This target is RNF180 from the water flea Daphnia, an E3 ubiquitin-protein ligase, one of the enzymes that help attach the small protein ubiquitin to other proteins. The chain used here may be only one domain of it. Structures and outcomes alike are computed, not measured: a structure prediction model scored each interface, and every statement about better or worse binding rests on that score.

Target sequence: MSEFYVRCRKCRSKLIAPDEKDCITTCHGSGSSPRVGDEQCFIEKSILYLKDEQLPKWLETLVQNSSWTKGKIVCPSCDARLGTFDFLSGQKCQCQHYVLPSVRLTSSKVDMLNS

The binder is a 94-residue helical miniprotein.

Starting binder sequence: GIRAVVEQYAALLPYFSPEQLEEARRSAEEAVRNYPPPDLSEEEVEYVLEDRGRTIVAFIEQGKLESAAGLALPLLLLPSKDNKEFMAEAARRN

Here is the predicted structure of the unmutated complex.
Amino acid sequence: MSEFYVRCRKCRSKLIAPDEKDCITTCHGSGSSPRVGDEQCFIEKSILYLKDEQLPKWLETLVQNSSWTKGKIVCPSCDARLGTFDFLSGQKCQCQHYVLPSVRLTSSKVDMLNS
Amino acid sequence: GIRAVVEQYAALLPYFSPEQLEEARRSAEEAVRNYPPPDLSEEEVEYVLEDRGRTIVAFIEQGKLESAAGLALPLLLLPSKDNKEFMAEAARRN
Repeated sequence: MSEFYVRCRKCRSKLIAPDEKDCITTCHGSGSSPRVGDEQCFIEKSILYLKDEQLPKWLETLVQNSSWTKGKIVCPSCDARLGTFDFLSGQKCQCQHYVLPSVRLTSSKVDMLNS
Repeated sequence: GIRAVVEQYAALLPYFSPEQLEEARRSAEEAVRNYPPPDLSEEEVEYVLEDRGRTIVAFIEQGKLESAAGLALPLLLLPSKDNKEFMAEAARRN
């Protein structure tokens, strides 16, 4: 079974441990089953969406420090900009059927290990 | 629907002290002033509240009451009839 980690691209610190990998979701969030015609929604790979209730502790703390509103996500070790969170907006997926998950990492700022 | 979501938020009131409610209200108002939310339809607000309600329940089941409170209170400032009624009721518990 492959181990799955997400690390900061700049400093290599561990952001998401193997036992936390289920926090990663799609732009449809817990809306789960792909629908016919949804393939375009899943081609986009520029953003990693995370489940709010399963955030790694460092990220949950960062969000709590903002009172769960909106802000930027920075690496806990090197402060590199990794993404954004926004719990106030209801921005929809391009398919118009789902509200996008609130916590987002920019794929180009992290490395995903799929071994 | 909306009524079920409002009942989920109301069940959270016993977990908040008056100081927590006031600080969360102040923080959410500041954030909204700096980053005003998009104008959401009532259907969109219901969807957001229902989705966030499931997350809040998950936090309560995990014993993460601070996280549940933190997520719940800023969402109560989203413009909707049900949110305004809920916030008025919460303020009366002070």

The site on the target is mixed in character. D52, E53 and E60 form an acidic side. W68, F87 and L88 offer greasy surface, and V99 and L100 add more near the far edge. K70 and K92 bring positive charge, while Q64, S66, S67, T69, S89 and S102 are polar. In the starting model, binder helix 3 ran past D52, E53, V99 and S102, helix 4 covered W68 and F87, and helix 2 sat near S67 and T69. Each design below changed the best binder so far, called the current lead.

### Design 1: Y35E, Y47K, A58M, Q62H

Four substitutions came together. Y35, in a loop, lay against the target's K70. On helix 3, Y47 packed against V99, A58 rested on E53, and Q62 only brushed E53. The new side chains were an acid, a base, a longer greasy chain and a ring.

The design was predicted to impair binding, and the starting binder remained the current lead. The model gave no trustworthy placement for this variant, so its new contacts can't be read. One possible reason is that Y47K put a charge where an aromatic ring had met greasy V99, but the four changes can't be separated.

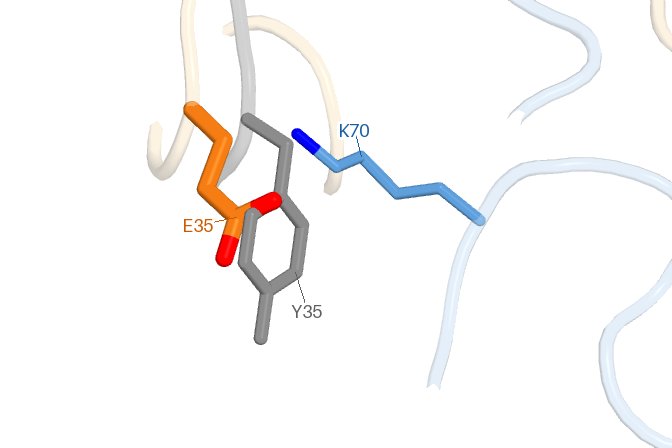
Close-up of Y35E, laid onto the earlier design's pose, near the target's K70, with the old side chain in gray, the new one in orange and target residues in blue. Each close-up shows one of several predicted models, with close polar atoms joined by dashes; the discussion ignores those that don't recur across predictions.

### Design 2: R52Q

This single substitution was on helix 3, where R52 hydrogen-bonded to the target's S102. Glutamine is still polar and can still hydrogen-bond, but it is shorter and has no charge.

The model ranked it lower, and the current lead was kept. Again the predicted placement was too uncertain to show what Q52 touched. Since this was the only change, the loss belongs to it, and the missing positive charge or reach of arginine is a likely cause.

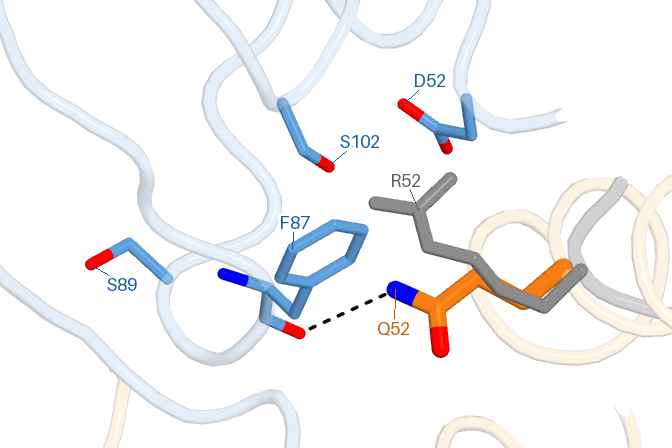
Close-up of R52Q with the target's D52, F87, S89 and S102.

### Design 3: Y47A, P79M

Y47 was still packed on V99, and here it was cut back to a small alanine. P79, in a loop far along the binder, had no steady contact with the target and became methionine.

This pair brought a predicted gain in binding, and the design became the current lead. A47 now sat against K92, D51 picked up packing on V99, and E44 let go of K92. M79 still had no steady contact. Perhaps the smaller side chain let helix 3 settle differently, but the pair was never split, so neither change can claim the gain.

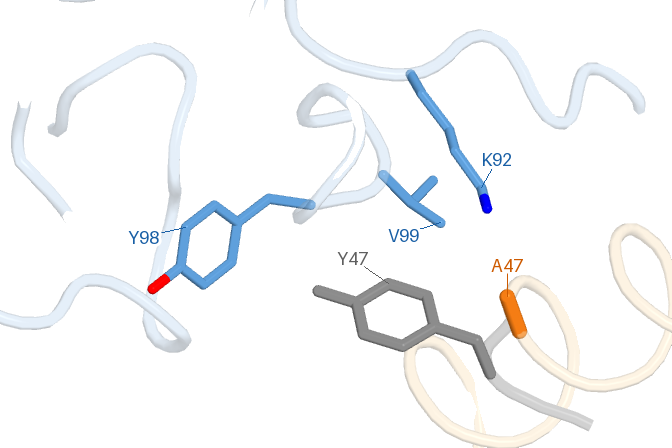
Close-up of Y47A with the target's K92, Y98 and V99.

### Design 4: E66D

E66, on helix 4, made only slight contact with the target's Q64. Aspartate keeps the negative charge on a side chain one carbon shorter.

The design was more likely to bind, by the model, and it took over as the current lead. D66 touched Q64 just as lightly as before, so the contacts don't explain the improvement.

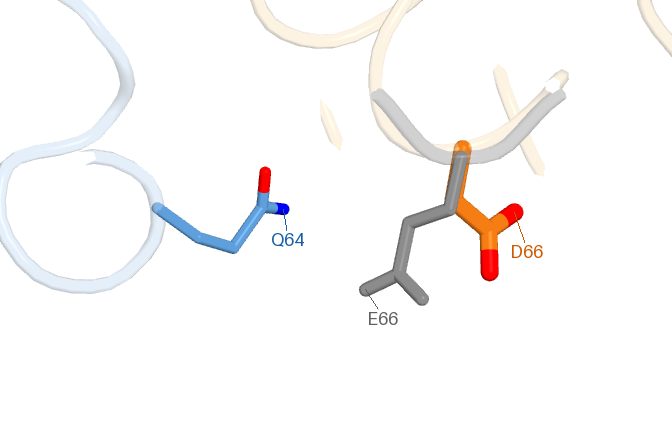
Close-up of E66D beside the target's Q64.

### Design 5: D51Y

D51, on helix 3, packed on V99 but also sat close to the target's D52, and two negative charges so near each other should repel. Tyrosine removes that clash of charge and adds a large aromatic ring.

Even so, it was predicted to diminish binding, and the current lead stayed in place. Y51 reached G29, L100 and P101, P38 gained packing on S89, and E44 gained packing on Y98. Meanwhile V48 lost its packing on G90 and V99. The bulky ring may have disturbed its surroundings by more than its new contacts repaid.

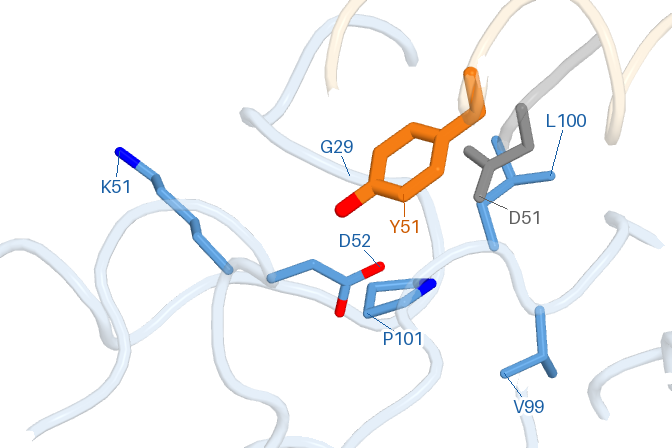
Close-up of D51Y with the target's G29, K51, D52, V99, L100 and P101.

### Design 6: A24S, P74A

A24, on helix 2, had no steady contact with the target. P74, on helix 4, lightly touched S67, T69 and L88. Both substitutions were small: one added a hydroxyl, and the other replaced a proline with the simplest helix-friendly side chain.

The pair ranked lower than the current lead, which was not replaced. S24 still had no steady contact, A74 packed on W68, and V48 lost its packing on G90. With a contact gained and another lost, the model's picture doesn't settle the reason.

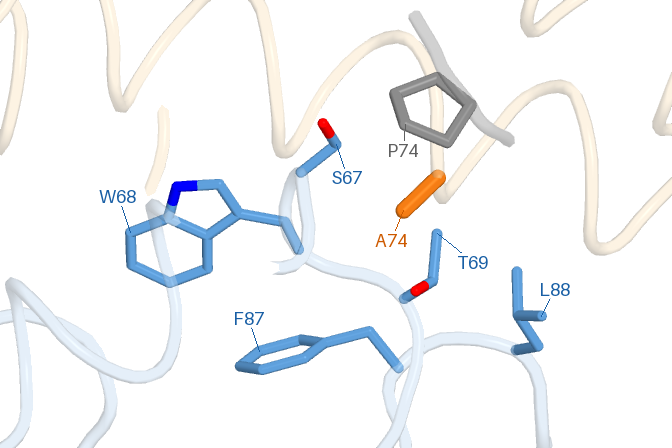
Close-up of P74A with the target's S67, W68, T69, F87 and L88.

### Design 7: A31S, P38Q

A31, on helix 2, grazed T69, and P38, in the loop before helix 3, grazed L88. Serine is nearly the size of alanine but polar. Glutamine is longer and more polar than proline.

The outcome was a predicted loss, and the current lead carried on unchanged. S31 touched T69 as faintly as A31 had, while Q38 had no steady contact at all. Losing a nonpolar neighbor for L88 may have contributed, though the two changes were tested only as a pair.

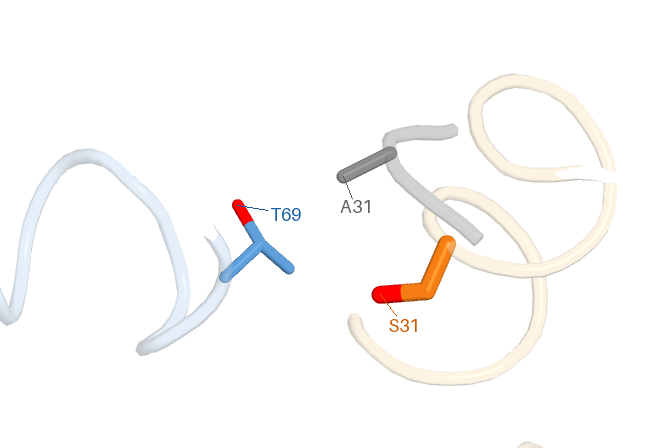
Close-up of A31S near the target's T69.

### Design 8: S27A, R52I

S27, on helix 2, lightly touched S67. R52 was by now hydrogen-bonded to the backbone of F87 and S89 as well as to S102. Alanine removes the serine's hydroxyl, and isoleucine swaps a long charged side chain for a greasy one.

Predicted binding dropped sharply, and the current lead was retained. No reliable placement came back for either new residue. Isoleucine's side chain can't form hydrogen bonds, which probably mattered at position 52, but S27A may have had a share in the loss.

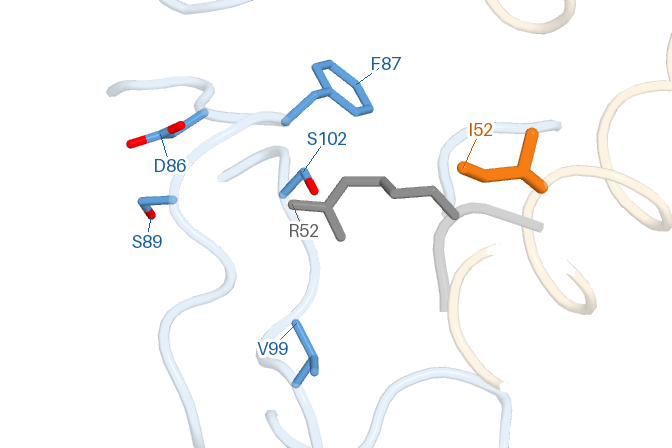
Close-up of R52I with the target's D86, F87, S89, V99 and S102.

### Design 9: P74A

Here the proline on helix 4 was changed alone. As before, P74 made light contact with S67, T69 and L88.

By itself, the substitution was predicted to impair binding, so the current lead did not change. A74 lightly touched S67, W68 and T69, and V48 lost its packing on V99. These are small shifts, and they don't clearly account for the result.

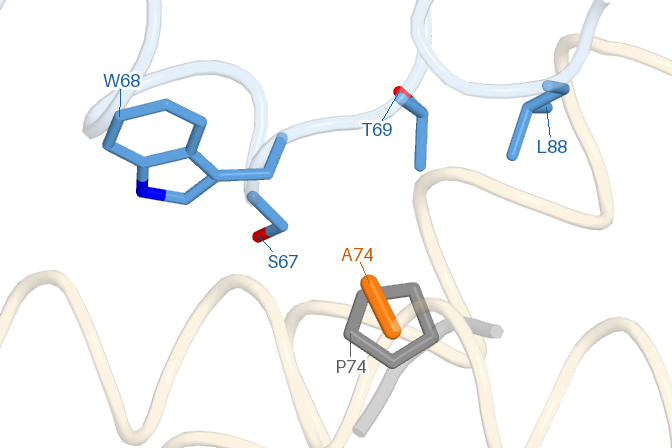
Close-up of P74A with the target's S67, W68, T69 and L88.

### Design 10: R52N, S67A

R52 again held the backbone of F87 and S89, along with S102. The binder's own S67, on helix 4, hydrogen-bonded to the target's E60. Asparagine is polar but much shorter than arginine and uncharged, and alanine can't replace the serine's hydrogen bond.

The model scored this pair far below the current lead, which was kept. N52 made only light contact with D52, A67 brushed E60, Q64 and W68, and V48 lost its packing on G90. The likely reason is the loss of hydrogen bonds at both positions, with no way to divide the blame.

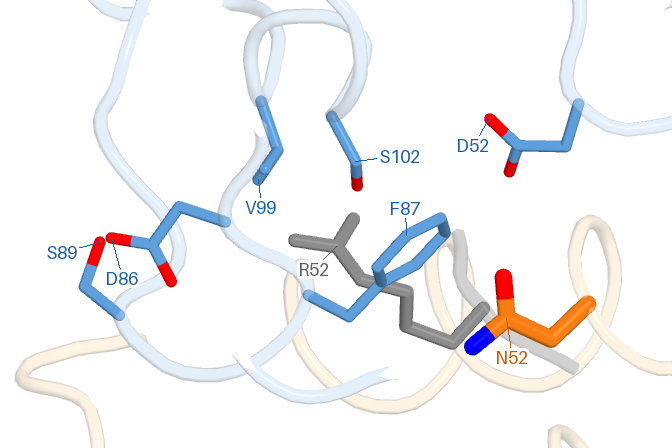
Close-up of R52N with the target's D52, D86, F87, S89, V99 and S102.

### Design 11: E7R, A31R, E46R, K84L

Of these four positions, only A31 met the target, with a light touch on T69. E7 on helix 1, E46 on helix 3 and K84 on helix 5 had no steady contact. Three of the substitutions introduced arginine, and the fourth removed a lysine.

The combination ranked higher and became the current lead. R31 hydrogen-bonded to the backbone of S66 and K70 and to T69, and it packed on S66 and T69. E43 also formed a salt bridge with K92. On the other side of the ledger, Y35 lost L88, and V48 lost G90 and V99. R31's long polar reach is the most visible candidate for the gain, but the other three changes came with it.

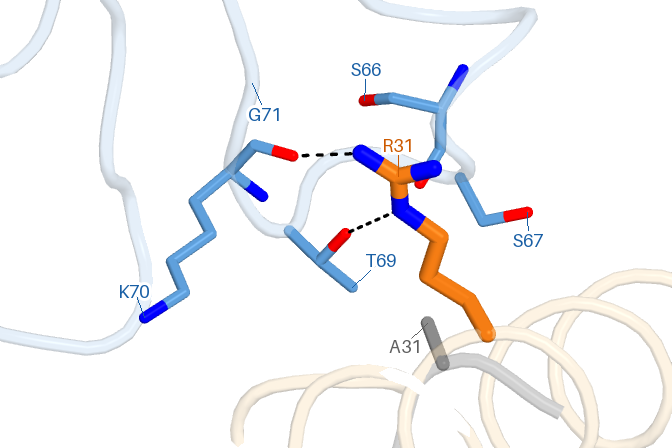
Close-up of A31R with the target's S66, S67, T69, K70 and G71.

### Design 12: A28S, L40Q, K64Y, L71S

A28, on helix 2, lightly touched S67, and L40, in a loop, lightly touched L88 and S89. K64, in the loop before helix 4, formed a salt bridge with the target's E60. L71, on helix 4, packed on W68 and F87. The set put polar side chains in place of two leucines and an uncharged ring in place of a lysine.

This was a large predicted loss, and the current lead stood. The model could not place the variant with confidence. Losing the charge pair with E60 and the greasy cover over W68 and F87 would both be expected to hurt, but the contribution of each is unknown.

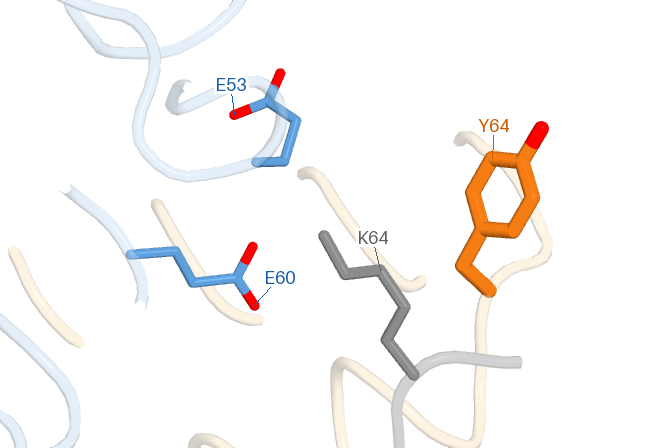
Close-up of K64Y, laid onto the earlier design's pose, with the target's E53 and E60.

### Design 13: T55R

T55, on helix 3, packed on D52. Arginine brings a positive charge up to the target's acidic side, along with a much larger side chain.

On its own, it was predicted to diminish binding severely, and the current lead was not displaced. R55 did form salt bridges with D52 and E53 and still packed on D52, while E43 lost its salt bridge with K92. Matching charge was evidently not enough for the model. Arginine's bulk may be the problem where a small side chain had fitted.

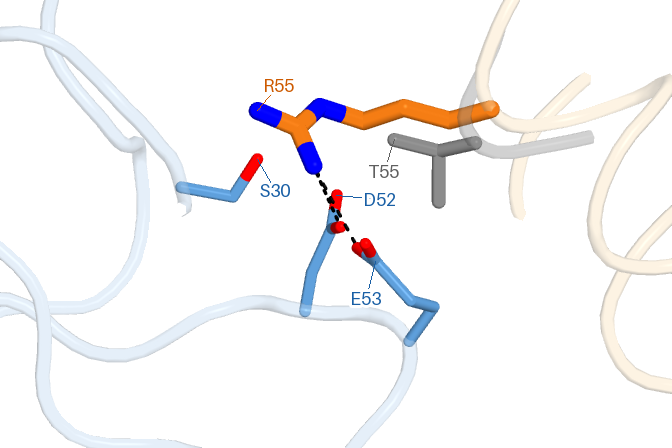
Close-up of T55R with the target's S30, D52 and E53.

### Design 14: A28V, S67A, L71N, L75I

A28 lightly touched the target's S67. On helix 4, the binder's S67 hydrogen-bonded to E60 and Q64, L71 packed on W68 and F87, and L75 lightly touched F87 and L88. Two of the changes kept greasy side chains, one removed a hydroxyl, and L71N put a polar group over aromatic surface.

Binding was far less likely, by the model, and the current lead held its place. The whole binder shifted on the target. N71 kept only light contact with D52, W68 and F87, A67 packed on W68, and V28 and I75 had no steady contact. R31 moved from S66 to L88, and the contacts of Y35 with K70 and E43 with K92 were lost. L40 gained Y98, and D39's backbone hydrogen-bonded to K92. Weaker greasy packing at position 71 may have helped loosen the pose, but four changes were made at once.

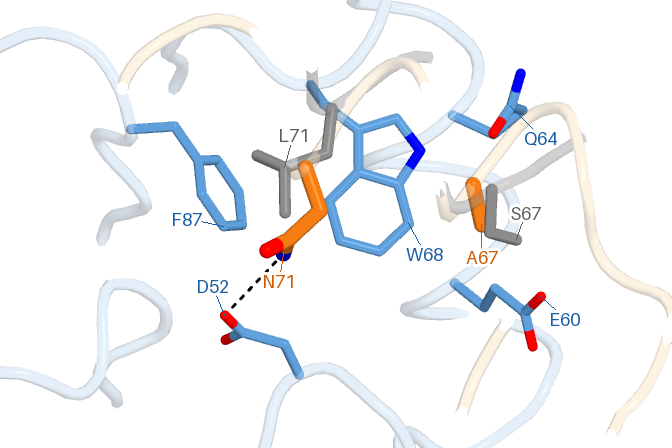
Close-up of L71N and S67A with the target's D52, E60, Q64, W68 and F87.

### Design 15: P74A

The proline on helix 4 was replaced alone once more, now in a lead that carried R31 and its three companion changes. In this lead, P74 packed on W68 and T69.

This time the substitution was predicted to improve binding, and the design became the current lead. A74 kept W68 but gave up T69. L40 gained packing on G90, the binder's S67 gained packing on W68, and R52 exchanged the backbone of F87 for that of L100. The same change had scored worse in the earlier lead, so its effect seems to depend on the rest of the binder. The contacts don't show why.

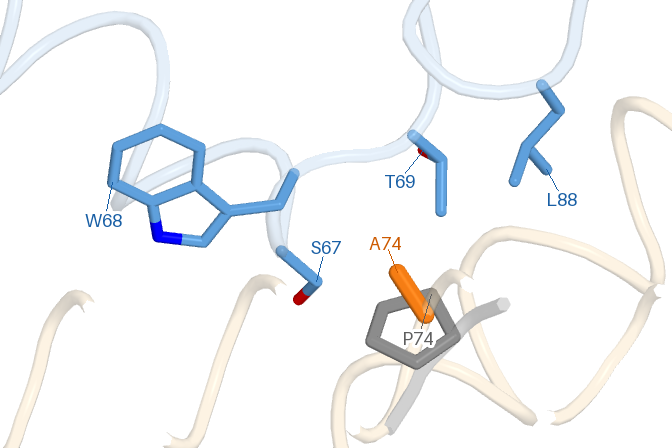
Close-up of P74A with the target's S67, W68, T69 and L88.

### Design 16: S27H, T55R, F59Y, D66T

S27 hydrogen-bonded to the target's S67 through its backbone. T55 packed on D52 and E53, F59 packed on E53 and W68, and D66 had no steady contact. The substitutions brought in two rings, an arginine and a threonine.

The design ranked far lower, leaving the current lead in place. H27 packed on T69 but lost the bond to S67. R55 packed on S30 and D52 and formed a salt bridge with D52. Y59 hydrogen-bonded to the backbone of D52 and E53 and kept its packing, and T66 lightly touched Q64. R31 lost S66, and P37 lost L88. T55R had already scored badly alone, so it probably contributed here, while the other three remain unresolved.

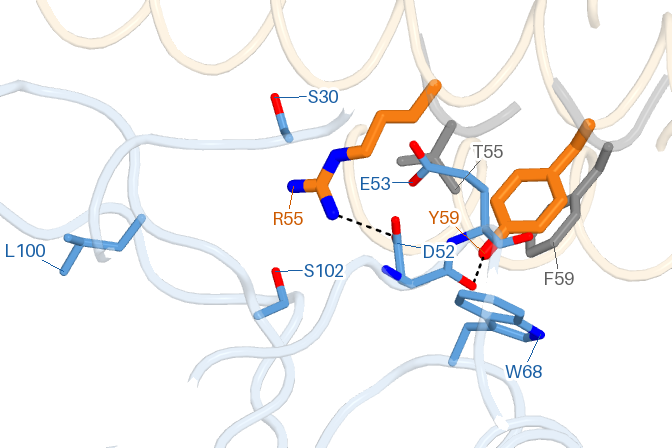
Close-up of F59Y and T55R with the target's S30, D52, E53, W68, L100 and S102.

### The final design

The best binder overall was the one from Design 15. It carried E7R, A31R, E46R, Y47A, E66D, P74A, P79M and K84L, and was predicted to bind far better than the starting binder.

Final binder sequence: GIRAVVRQYAALLPYFSPEQLEEARRSAEERVRNYPPPDLSEEEVRAVLEDRGRTIVAFIEQGKLDSAAGLALALLLLMSKDNLEFMAEAARRN

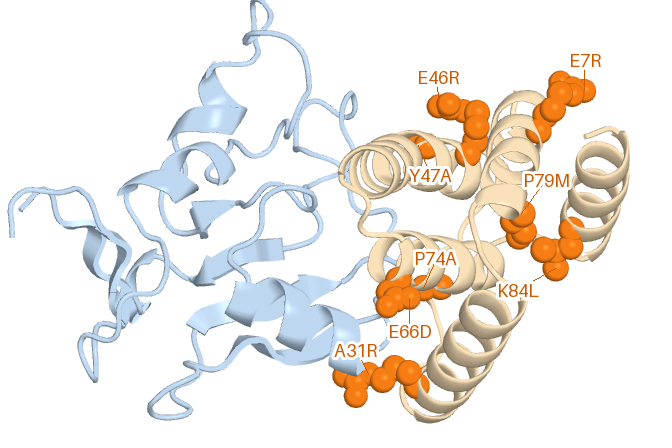
The whole final complex, with the target in pale blue, the binder in pale orange and the side chains that differ from the start as orange spheres.

### What this target wants from a binder

The predictions favor a long, positively charged side chain at position 52. In the final model, R52 hydrogen-bonded to S102 and the backbone of L100. Glutamine alone scored worse, and isoleucine and asparagine did much worse, though each of those came with a second change.

Position 55 favors something small. T55 fitted against D52 and E53, and arginine lost heavily even when it formed salt bridges there. Position 51 favors keeping aspartate over tyrosine, despite D52 nearby.

On helix 4, a greasy side chain at 71 suits W68 and F87, and a small hydroxyl at 67 suits E60. Polar replacements at 71 and alanine at 67 appeared only in losing combinations, so these lessons are likely but not isolated. The same caution applies to K64, whose positive charge pairs with E60. F59 covers W68 and E53 in the final model, but the test of tyrosine there was clouded by T55R.

Near S66, T69 and K70, a long side chain that can hydrogen-bond, such as R31, looks useful, though it arrived with three other changes. Alanine at 47 was part of a gain, and lysine there was part of a loss. Alanine at 74 helped only in the later lead, so it is worth retesting whenever the surroundings change.

Above all, the predictions advise against trading away R52, crowding T55, or putting polar groups over W68 and F87.